Researcher: The binder covers a patch of a Vibrionaceae glutaredoxin made up of a strand, nearby loops and parts of the flanking helices, with many charged side chains on display.

The target sequence is: MKRITLYMGPRCPHCEAAKAYLDKKGLRYRVVDTATPKGKKLLAATGSRGVPVICIGDTTLRGFSPKAVEKALKGE

The starting design, a 79-residue minibinder with three helices, is: SMTFKEMIDYLQDHVQEIRRLASREDPEAYEFSDDAWDKIDELERDFERTGDTEKAERYAQRFLEEFDRRREEVLRALS

Structure prediction before any mutation:
């Protein structure tokens, strides 16, 4: 099973939409809070400047798209 | 007894549940969750590197026992 990590921050509607989608699908995922110093460093390490970011295995998705998430999960 | 995959799944499910129950501004529950995820990642990376199932299960079991104890403490503090 591919590891899923959601990078999110405060006052981010697209982040909440991503989280709601992952919860609805019953998927296991880690949440990284980019409002923390550690979270900011982890986000920067993905090469991304903003949230949400969804890492699925080796794939980094910048922004939230249900189709992109499903494609990354199926691409095992 | 649980396999390595079963122990990882158990840990992920319960860490995720703690995160759902904690308020956004509960630093102890967040820190517990974040630390637990770091350990889960370490266990998986070590198993991937070595391929040693018995060692991986031994290490995961040790962490799982500590995790359960700590989780009960965190849940009590949230109630």
């Amino acid at each position: 099973m591919k590891r899923i990590t959601l990078y999110m921050g405060p006052r981010c509607p697209h982040c909440e939409a991503a989280k709601a989608y992952l919860d609805k699908k019953g998927l296991r995922y880690r949440v990284v809070d980019t409002a923390t110093p550690k979270g900011k460093k982890l986000l920067a390490a993905t090469g991304s400047r903003g949230v949400p970011v969804i890492c699925i295995g080796d794939t980094t998705l910048r922004g939230f798209s249900p189709k992109a998430v499903e494609k990354a999960l199926k691409g095992e | 007894s649980m396999t390595f995959k079963e122990m990882i799944d158990y840990l992920q499910d319960h860490v995720q549940e703690i995160r759902r129950l904690a308020s956004r501004e509960d630093p102890e529950a967040y820190e517990f969750s974040d630390d637990a995820w770091d350990k889960i990642d370490e266990l998986e990376r070590d198993f991937e590197r070595t391929g040693d199932t018995e060692k991986a299960e031994r290490y995961a079991q040790r962490f799982l026992e500590e995790f359960d104890r700590r989780r009960e403490e965190v849940l009590r503090a949230l109630s």

How do they meet?

Modeller: Every structure and binding effect here is a computer prediction, not a measurement. The binder's first helix runs past target Asp23, Arg28 and Tyr29, while its second faces target Arg3, Arg30 and Lys38. Each design is built from and compared with the best so far, which we call the reference.

Researcher: Binder Ala36 in helix 2 and Glu72 in helix 3 make no lasting contact with the target. Does p.Ala36Val together with p.Glu72Ala weaken binding?

Modeller: No, predicted binding looks unaffected. Neither new residue engages the target, which probably explains it. The starting design remains the reference.

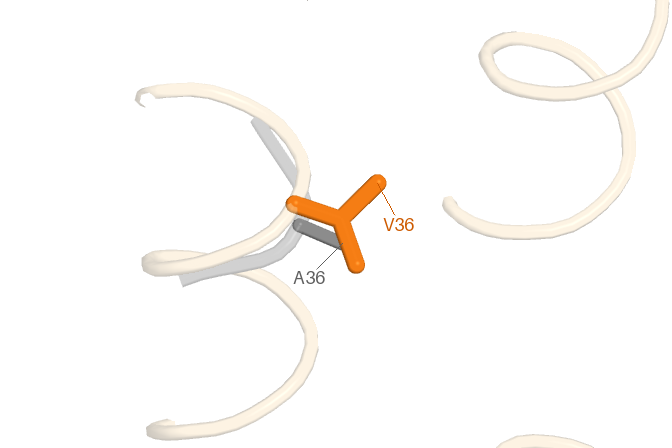
The p.Ala36Val site, with the old side chain gray and the new one orange; target residues, blue in close-ups, are too distant to appear. These views use one predicted model apiece and draw its polar contacts as dashes; the text counts only contacts that most of the models share.

Researcher: Binder Asp38 in helix 2 forms salt bridges with target Arg30 and Lys38. How does p.Asp38Trp fare against the reference?

Modeller: It is predicted to fare far worse, and is dropped. The binder can no longer be placed reliably, so its contacts are unknown. A bulky, neutral ring is presumably a poor substitute for a carboxylate between positive side chains.

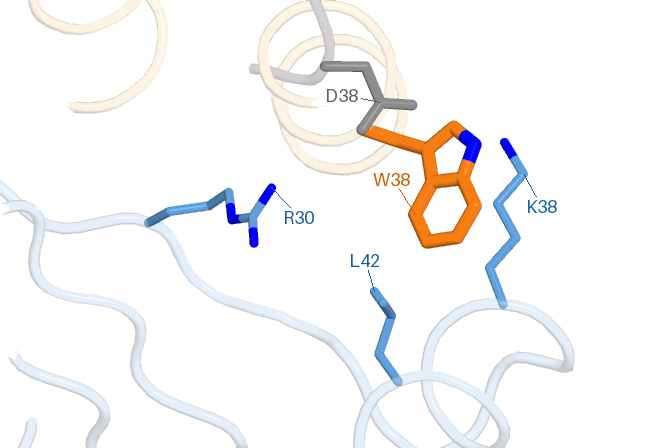
The p.Asp38Trp replacement beside target Arg30, Lys38 and Leu42.

Researcher: One turn along, binder Asp41 pairs with target Arg3 and Arg30. Would p.Asp41Asn be a step backward?

Modeller: Yes, predicted binding worsens sharply, so Asp41 stays. No dependable binding arrangement emerges. Asparagine has nearly the shape of aspartate without its charge, which suggests that the charge is what these arginines need.

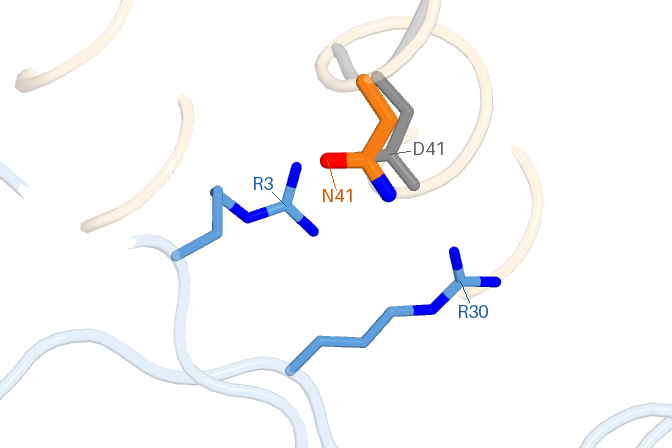
The p.Asp41Asn variant laid onto the earlier pose, with target Arg3 and Arg30.

Researcher: Binder Arg20 in helix 1 makes a salt bridge with target Asp23. Should p.Arg20Leu be considered a downgrade?

Modeller: Yes, a predicted downgrade, and it is not kept. The binder's placement becomes uncertain. Leucine cannot pair with a carboxylate, so losing that attraction is a plausible cause.

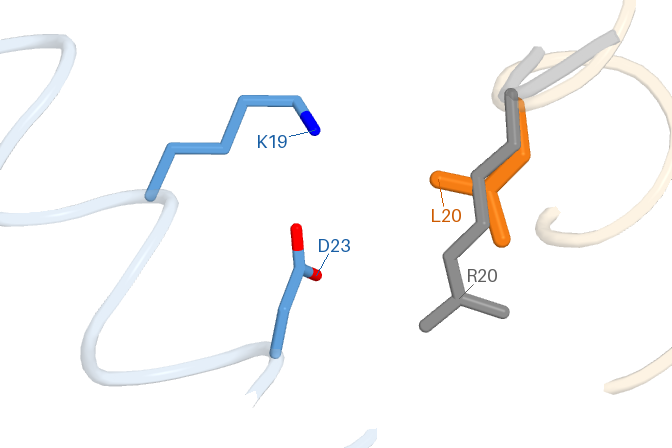
The p.Arg20Leu replacement near target Lys19 and Asp23.

Researcher: Its neighbour, binder Arg19, has no stable partner on the target. Is binding preserved with p.Arg19Leu?

Modeller: Preserved and improved, in the prediction, making this the new reference. Leu19 rests against target Tyr29 and Val31 and makes a backbone hydrogen bond to target Lys19. The likely benefit is that a nonpolar side chain now covers a nonpolar patch.

The surroundings adjust too. Binder Gln12 gains a hydrogen bond to target Arg28, and binder Arg20 and Tyr30 settle against target Asp23 and Val31, respectively. Binder Asp13 stops packing against target Arg28, and binder Gln16 loses its hydrogen bond to the backbone of target Leu27.

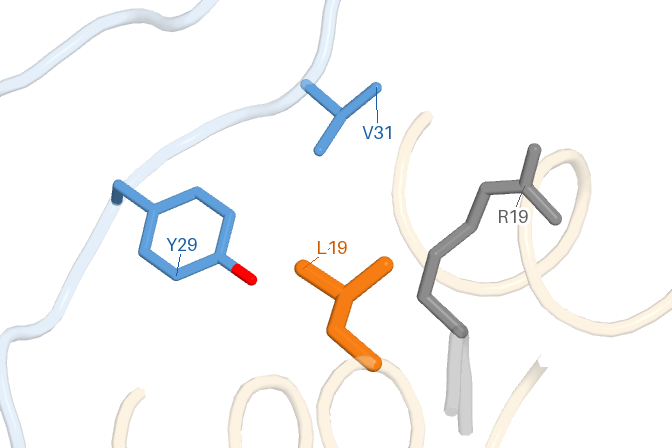
The p.Arg19Leu replacement with target Tyr29 and Val31.

Researcher: In this reference, binder Arg24, in the loop after helix 1, lies against target Glu16 and forms a salt bridge with target Asp33. Does p.Arg24Phe hold onto the target as well?

Modeller: Yes, and it is expected to hold even better, so Phe24 is carried forward. The ring contacts target Met8 and Glu16. Nonpolar contact with the methionine may be worth more than the salt bridge, since water competes for charged groups on a surface.

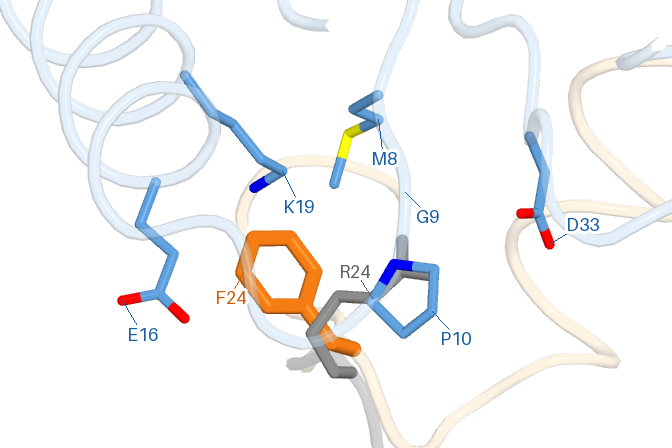
The p.Arg24Phe replacement with target Met8, Gly9, Pro10, Glu16, Lys19 and Asp33.

Researcher: In helix 2, binder Pro27 has no persistent target contact, while binder Trp37 leans on target Tyr29 and Arg30. Does p.Pro27Lys with p.Trp37Tyr weaken binding?

Modeller: No, it strengthens predicted binding, and both replacements join the reference. Lys27 forms a salt bridge with target Asp33, and Tyr37 lies against target Arg30, although binder Asp34 and Asp38 lose their bridges to that arginine. The new charge pair or the smaller ring could be helping, but neither can be credited separately.

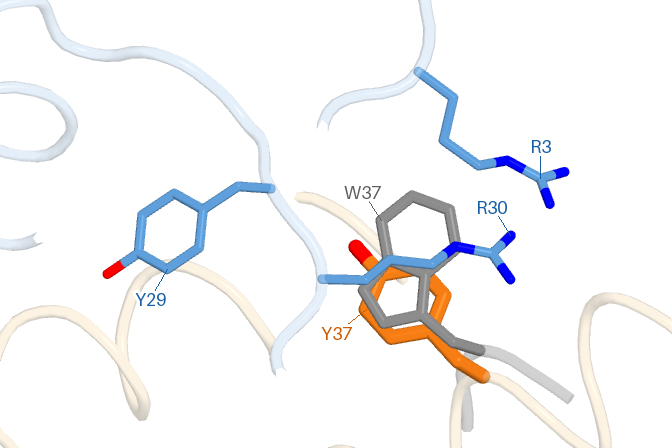
The p.Trp37Tyr replacement with target Arg3, Tyr29 and Arg30.

Researcher: Binder Asp9 in helix 1 has a salt bridge to target Arg28. How does p.Asp9Glu fare?

Modeller: About equally, by prediction, so Asp9 stays. Glu9 only grazes target Arg28. Keeping a negative charge nearby may be enough, even without a close pairing.

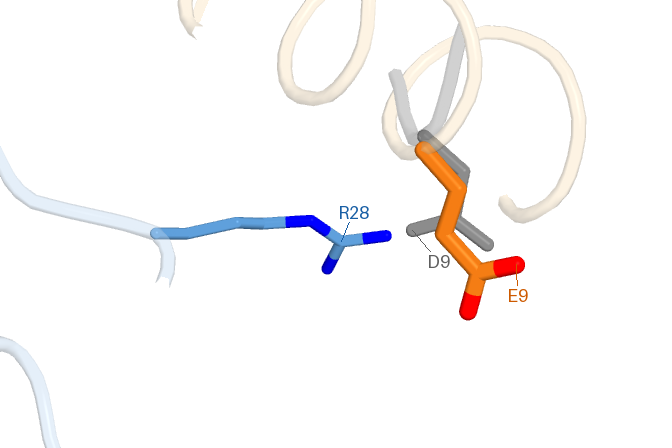
The p.Asp9Glu replacement beside target Arg28.

Researcher: Binder Arg20 now rests against target Asp23. Would p.Arg20Glu be a step backward?

Modeller: Yes, a large one in computed binding, and it is discarded. Glu20 still lies against target Asp23, putting negative charges close together. Repulsion and the loss of the positive charge probably both contribute, and a new contact between binder Tyr30 and target Lys19 does not compensate.

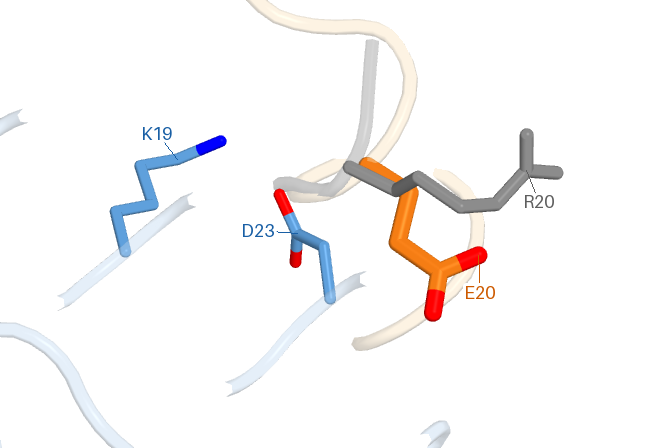
The p.Arg20Glu replacement with target Lys19 and Asp23.

Researcher: At that same contact with target Asp23, is the neutral p.Arg20Gln a downgrade?

Modeller: Yes, a severe predicted downgrade, so Arg20 stays. Gln20 keeps touching target Asp23, and the contacts alone do not explain the drop. Leucine, glutamate and glutamine all remove the positive charge, which suggests it matters even without a steady salt bridge.

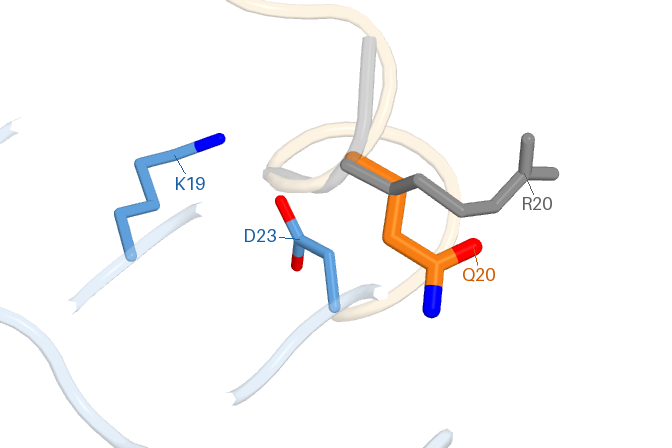
The p.Arg20Gln replacement with target Lys19 and Asp23.

Researcher: Binder Asp41 still bridges target Arg3 and Arg30. Is binding preserved with p.Asp41Gln?

Modeller: No, predicted binding is greatly reduced, and the reference stands. The binder has no trustworthy position on the target. Both the shorter and the longer amide fare badly here, again pointing to the negative charge.

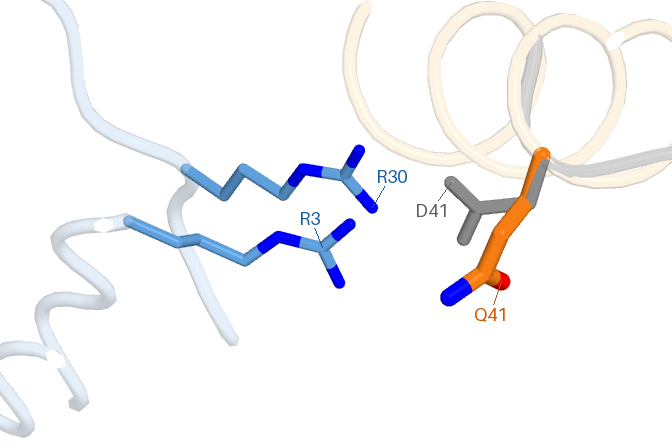
The p.Asp41Gln variant laid onto the earlier pose, with target Arg3 and Arg30.

Researcher: Binder Gln12 in helix 1 lies against target Arg28 and hydrogen-bonds to it. Does p.Gln12Ala still hold on as well?

Modeller: Yes, and even better as modelled, so it becomes the reference. Ala12 keeps the packing without the hydrogen bond. On helix 2, binder Asp34 and Asp38 regain their salt bridges to target Arg30, Asp34 adds a backbone hydrogen bond to it, and Asp38 lets go of target Lys38. Alanine is small and favors helices, so it may let the binder seat itself better.

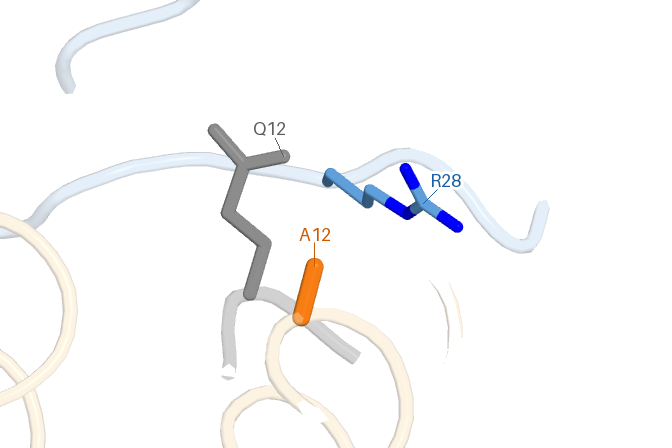
The p.Gln12Ala replacement beside target Arg28.

Researcher: Binder Thr53 in helix 3 makes no regular contact with the target. Does p.Thr53Ile weaken binding?

Modeller: No, computed binding looks unaffected, and the reference is unchanged. Ile53 does not engage the target either. The bonds from binder Asp34 and Asp38 to target Arg30 disappear, however, which cautions against treating them as the whole explanation for the gain with Ala12.

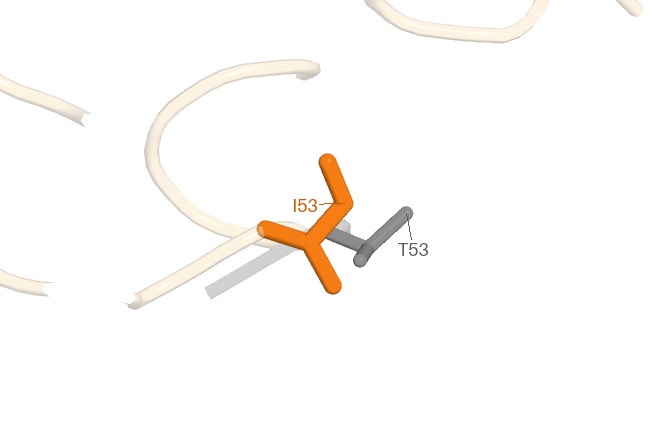
The p.Thr53Ile site, with no target residue near enough to draw.

Researcher: Back at binder Asp9 and its salt bridge to target Arg28, how does p.Asp9Gln fare?

Modeller: It fares worse in the prediction and is left behind. Gln9 only brushes target Arg28, and binder Gln16 loses its packing against target Tyr29. Glutamate has a similar size and equally faint contact but is tolerated, so charge is the likely difference.

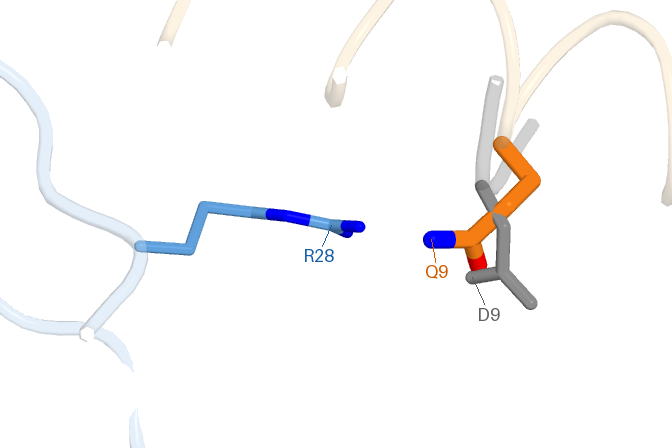
The p.Asp9Gln replacement beside target Arg28.

Researcher: Binder Asp13, a turn further along helix 1, also pairs with target Arg28. Would p.Asp13Lys be a step backward?

Modeller: Yes, modelled binding worsens, so Asp13 stays. Lys13 finds no lasting partner. The cost probably comes from losing the salt bridge and bringing a positive charge toward an arginine.

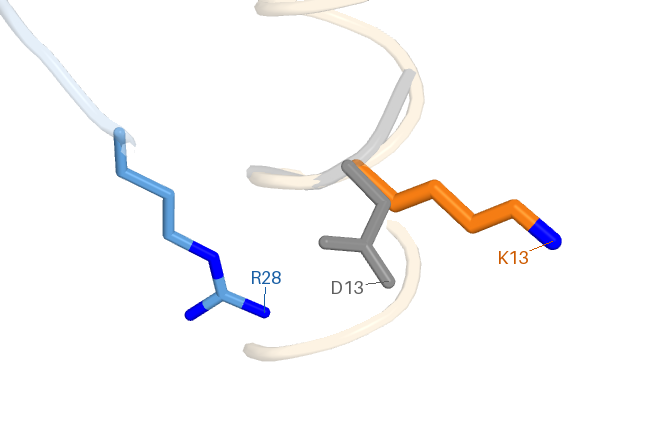
The p.Asp13Lys replacement with target Arg28.

Researcher: Binder Ala22, in the loop after helix 1, just grazes target Lys19. Should p.Ala22Val count as a downgrade?

Modeller: Yes, a predicted downgrade, and it is not adopted. Val22 makes the same faint contact, while binder Leu19 comes away from target Val31. The branched side chain may disturb how the loop and the adjoining helix sit.

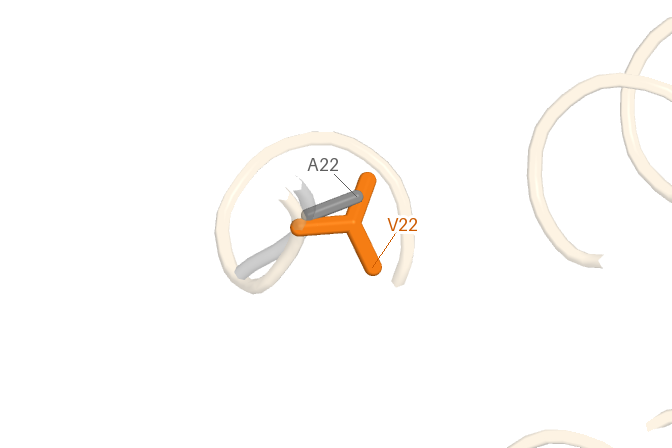
The p.Ala22Val site, with no target residue close enough to show.

Researcher: Binder Asp9 pairs with target Arg28, and binder Phe24 now covers target Met8, Gly9, Pro10 and Asp33. Is binding preserved with p.Asp9Tyr plus p.Phe24Met?

Modeller: No, it is predicted to fall steeply, and neither is kept. The binder shifts on the target, with Tyr9 against target Arg11 and Pro13, and Met24 scarcely reaching target Arg49. Binder Asp34 and Asp38 lose their bonds to target Arg30. Removing a charge pair and an aromatic contact together may unseat the binder, but their shares cannot be separated.

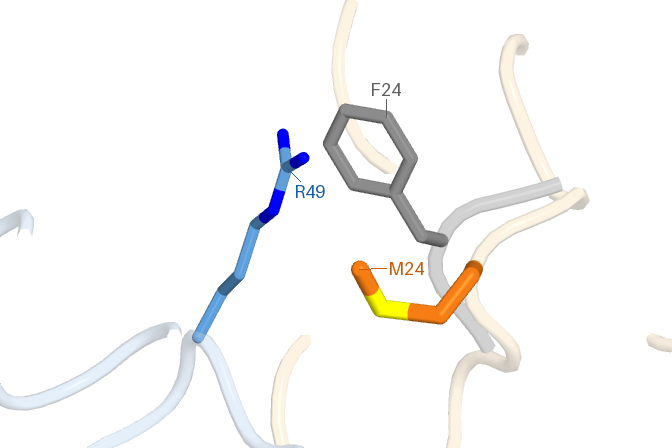
The p.Phe24Met replacement with target Arg49, the old binder laid onto the new pose.

Researcher: Binder Leu64 in helix 3 has no sustained target contact. Does p.Leu64Ile hold on as well as the reference?

Modeller: Yes, just as well by prediction, and Leu64 stays. Ile64 also remains outside the interface, where exchanging similar nonpolar side chains presumably changes little.

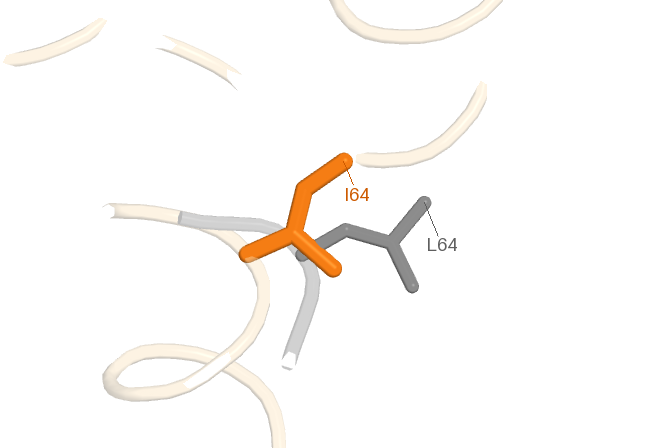
The p.Leu64Ile site, with no target residue within drawing distance.

Researcher: Returning to binder Ala22 and its light touch on target Lys19, does p.Ala22Gln weaken binding?

Modeller: Yes, predicted binding weakens greatly, so Ala22 is retained. Gln22 still hardly meets target Lys19, and binder Asp38 regains its salt bridge to target Lys38, so the contacts do not explain the loss. Since nonpolar valine and polar glutamine both do worse, this position may need a small residue.

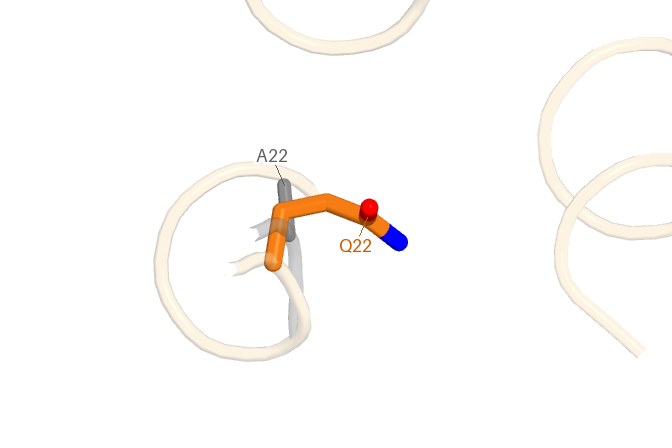
The p.Ala22Gln site, with no target residue near enough to appear.

Researcher: Which design is best overall?

Modeller: The one carrying p.Gln12Ala, p.Arg19Leu, p.Arg24Phe, p.Pro27Lys and p.Trp37Tyr. It is predicted to bind far better than the starting design, and its interface is modelled with confidence.

Its sequence is: SMTFKEMIDYLADHVQEILRLASFEDKEAYEFSDDAYDKIDELERDFERTGDTEKAERYAQRFLEEFDRRREEVLRALS

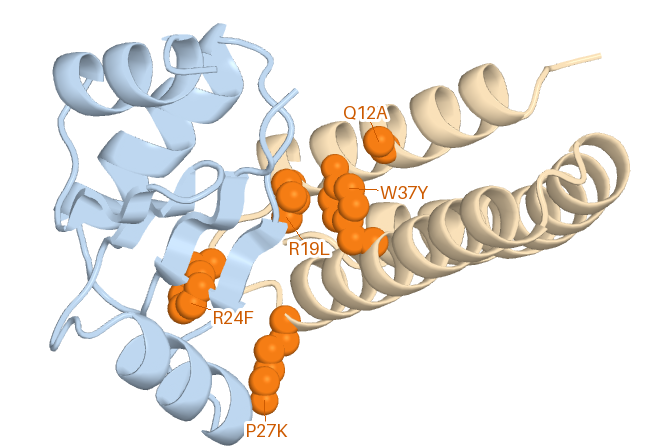
The whole final complex, with the target pale blue, the binder pale orange and the side chains that differ from the start as orange spheres.

Researcher: What does this target want from a binder?

Modeller: The predictions favor acidic side chains facing its arginines. The clearest case is binder Asp41, paired with target Arg3 and Arg30. Binder Asp38 also pairs with target Arg30, and binder Asp34 with target Arg30 and Lys38, though position 34 is never varied. Binder Asp9 and Asp13 meet target Arg28, with glutamate tolerated at position 9. Beside target Asp23 the preference reverses, and binder position 20 favors arginine.

They also favor nonpolar cover, with binder Leu19 on target Tyr29 and Val31, and binder Phe24 over target Met8, Gly9 and Pro10. Alanine suits binder positions 12 and 22. Binder Gln16, Tyr30 and Tyr37 complete the interface along target Arg28 to Val31. Tyr37 is supported only in combination with binder Lys27, whose salt bridge is not among the final contacts.

The predictions argue against neutralizing or reversing the charges at binder positions 9, 13, 20, 38 and 41, even with a similarly shaped amide, and against enlarging position 22. The replacements at binder positions 36, 53, 64 and 72, which stay clear of the target, offer no predicted gain.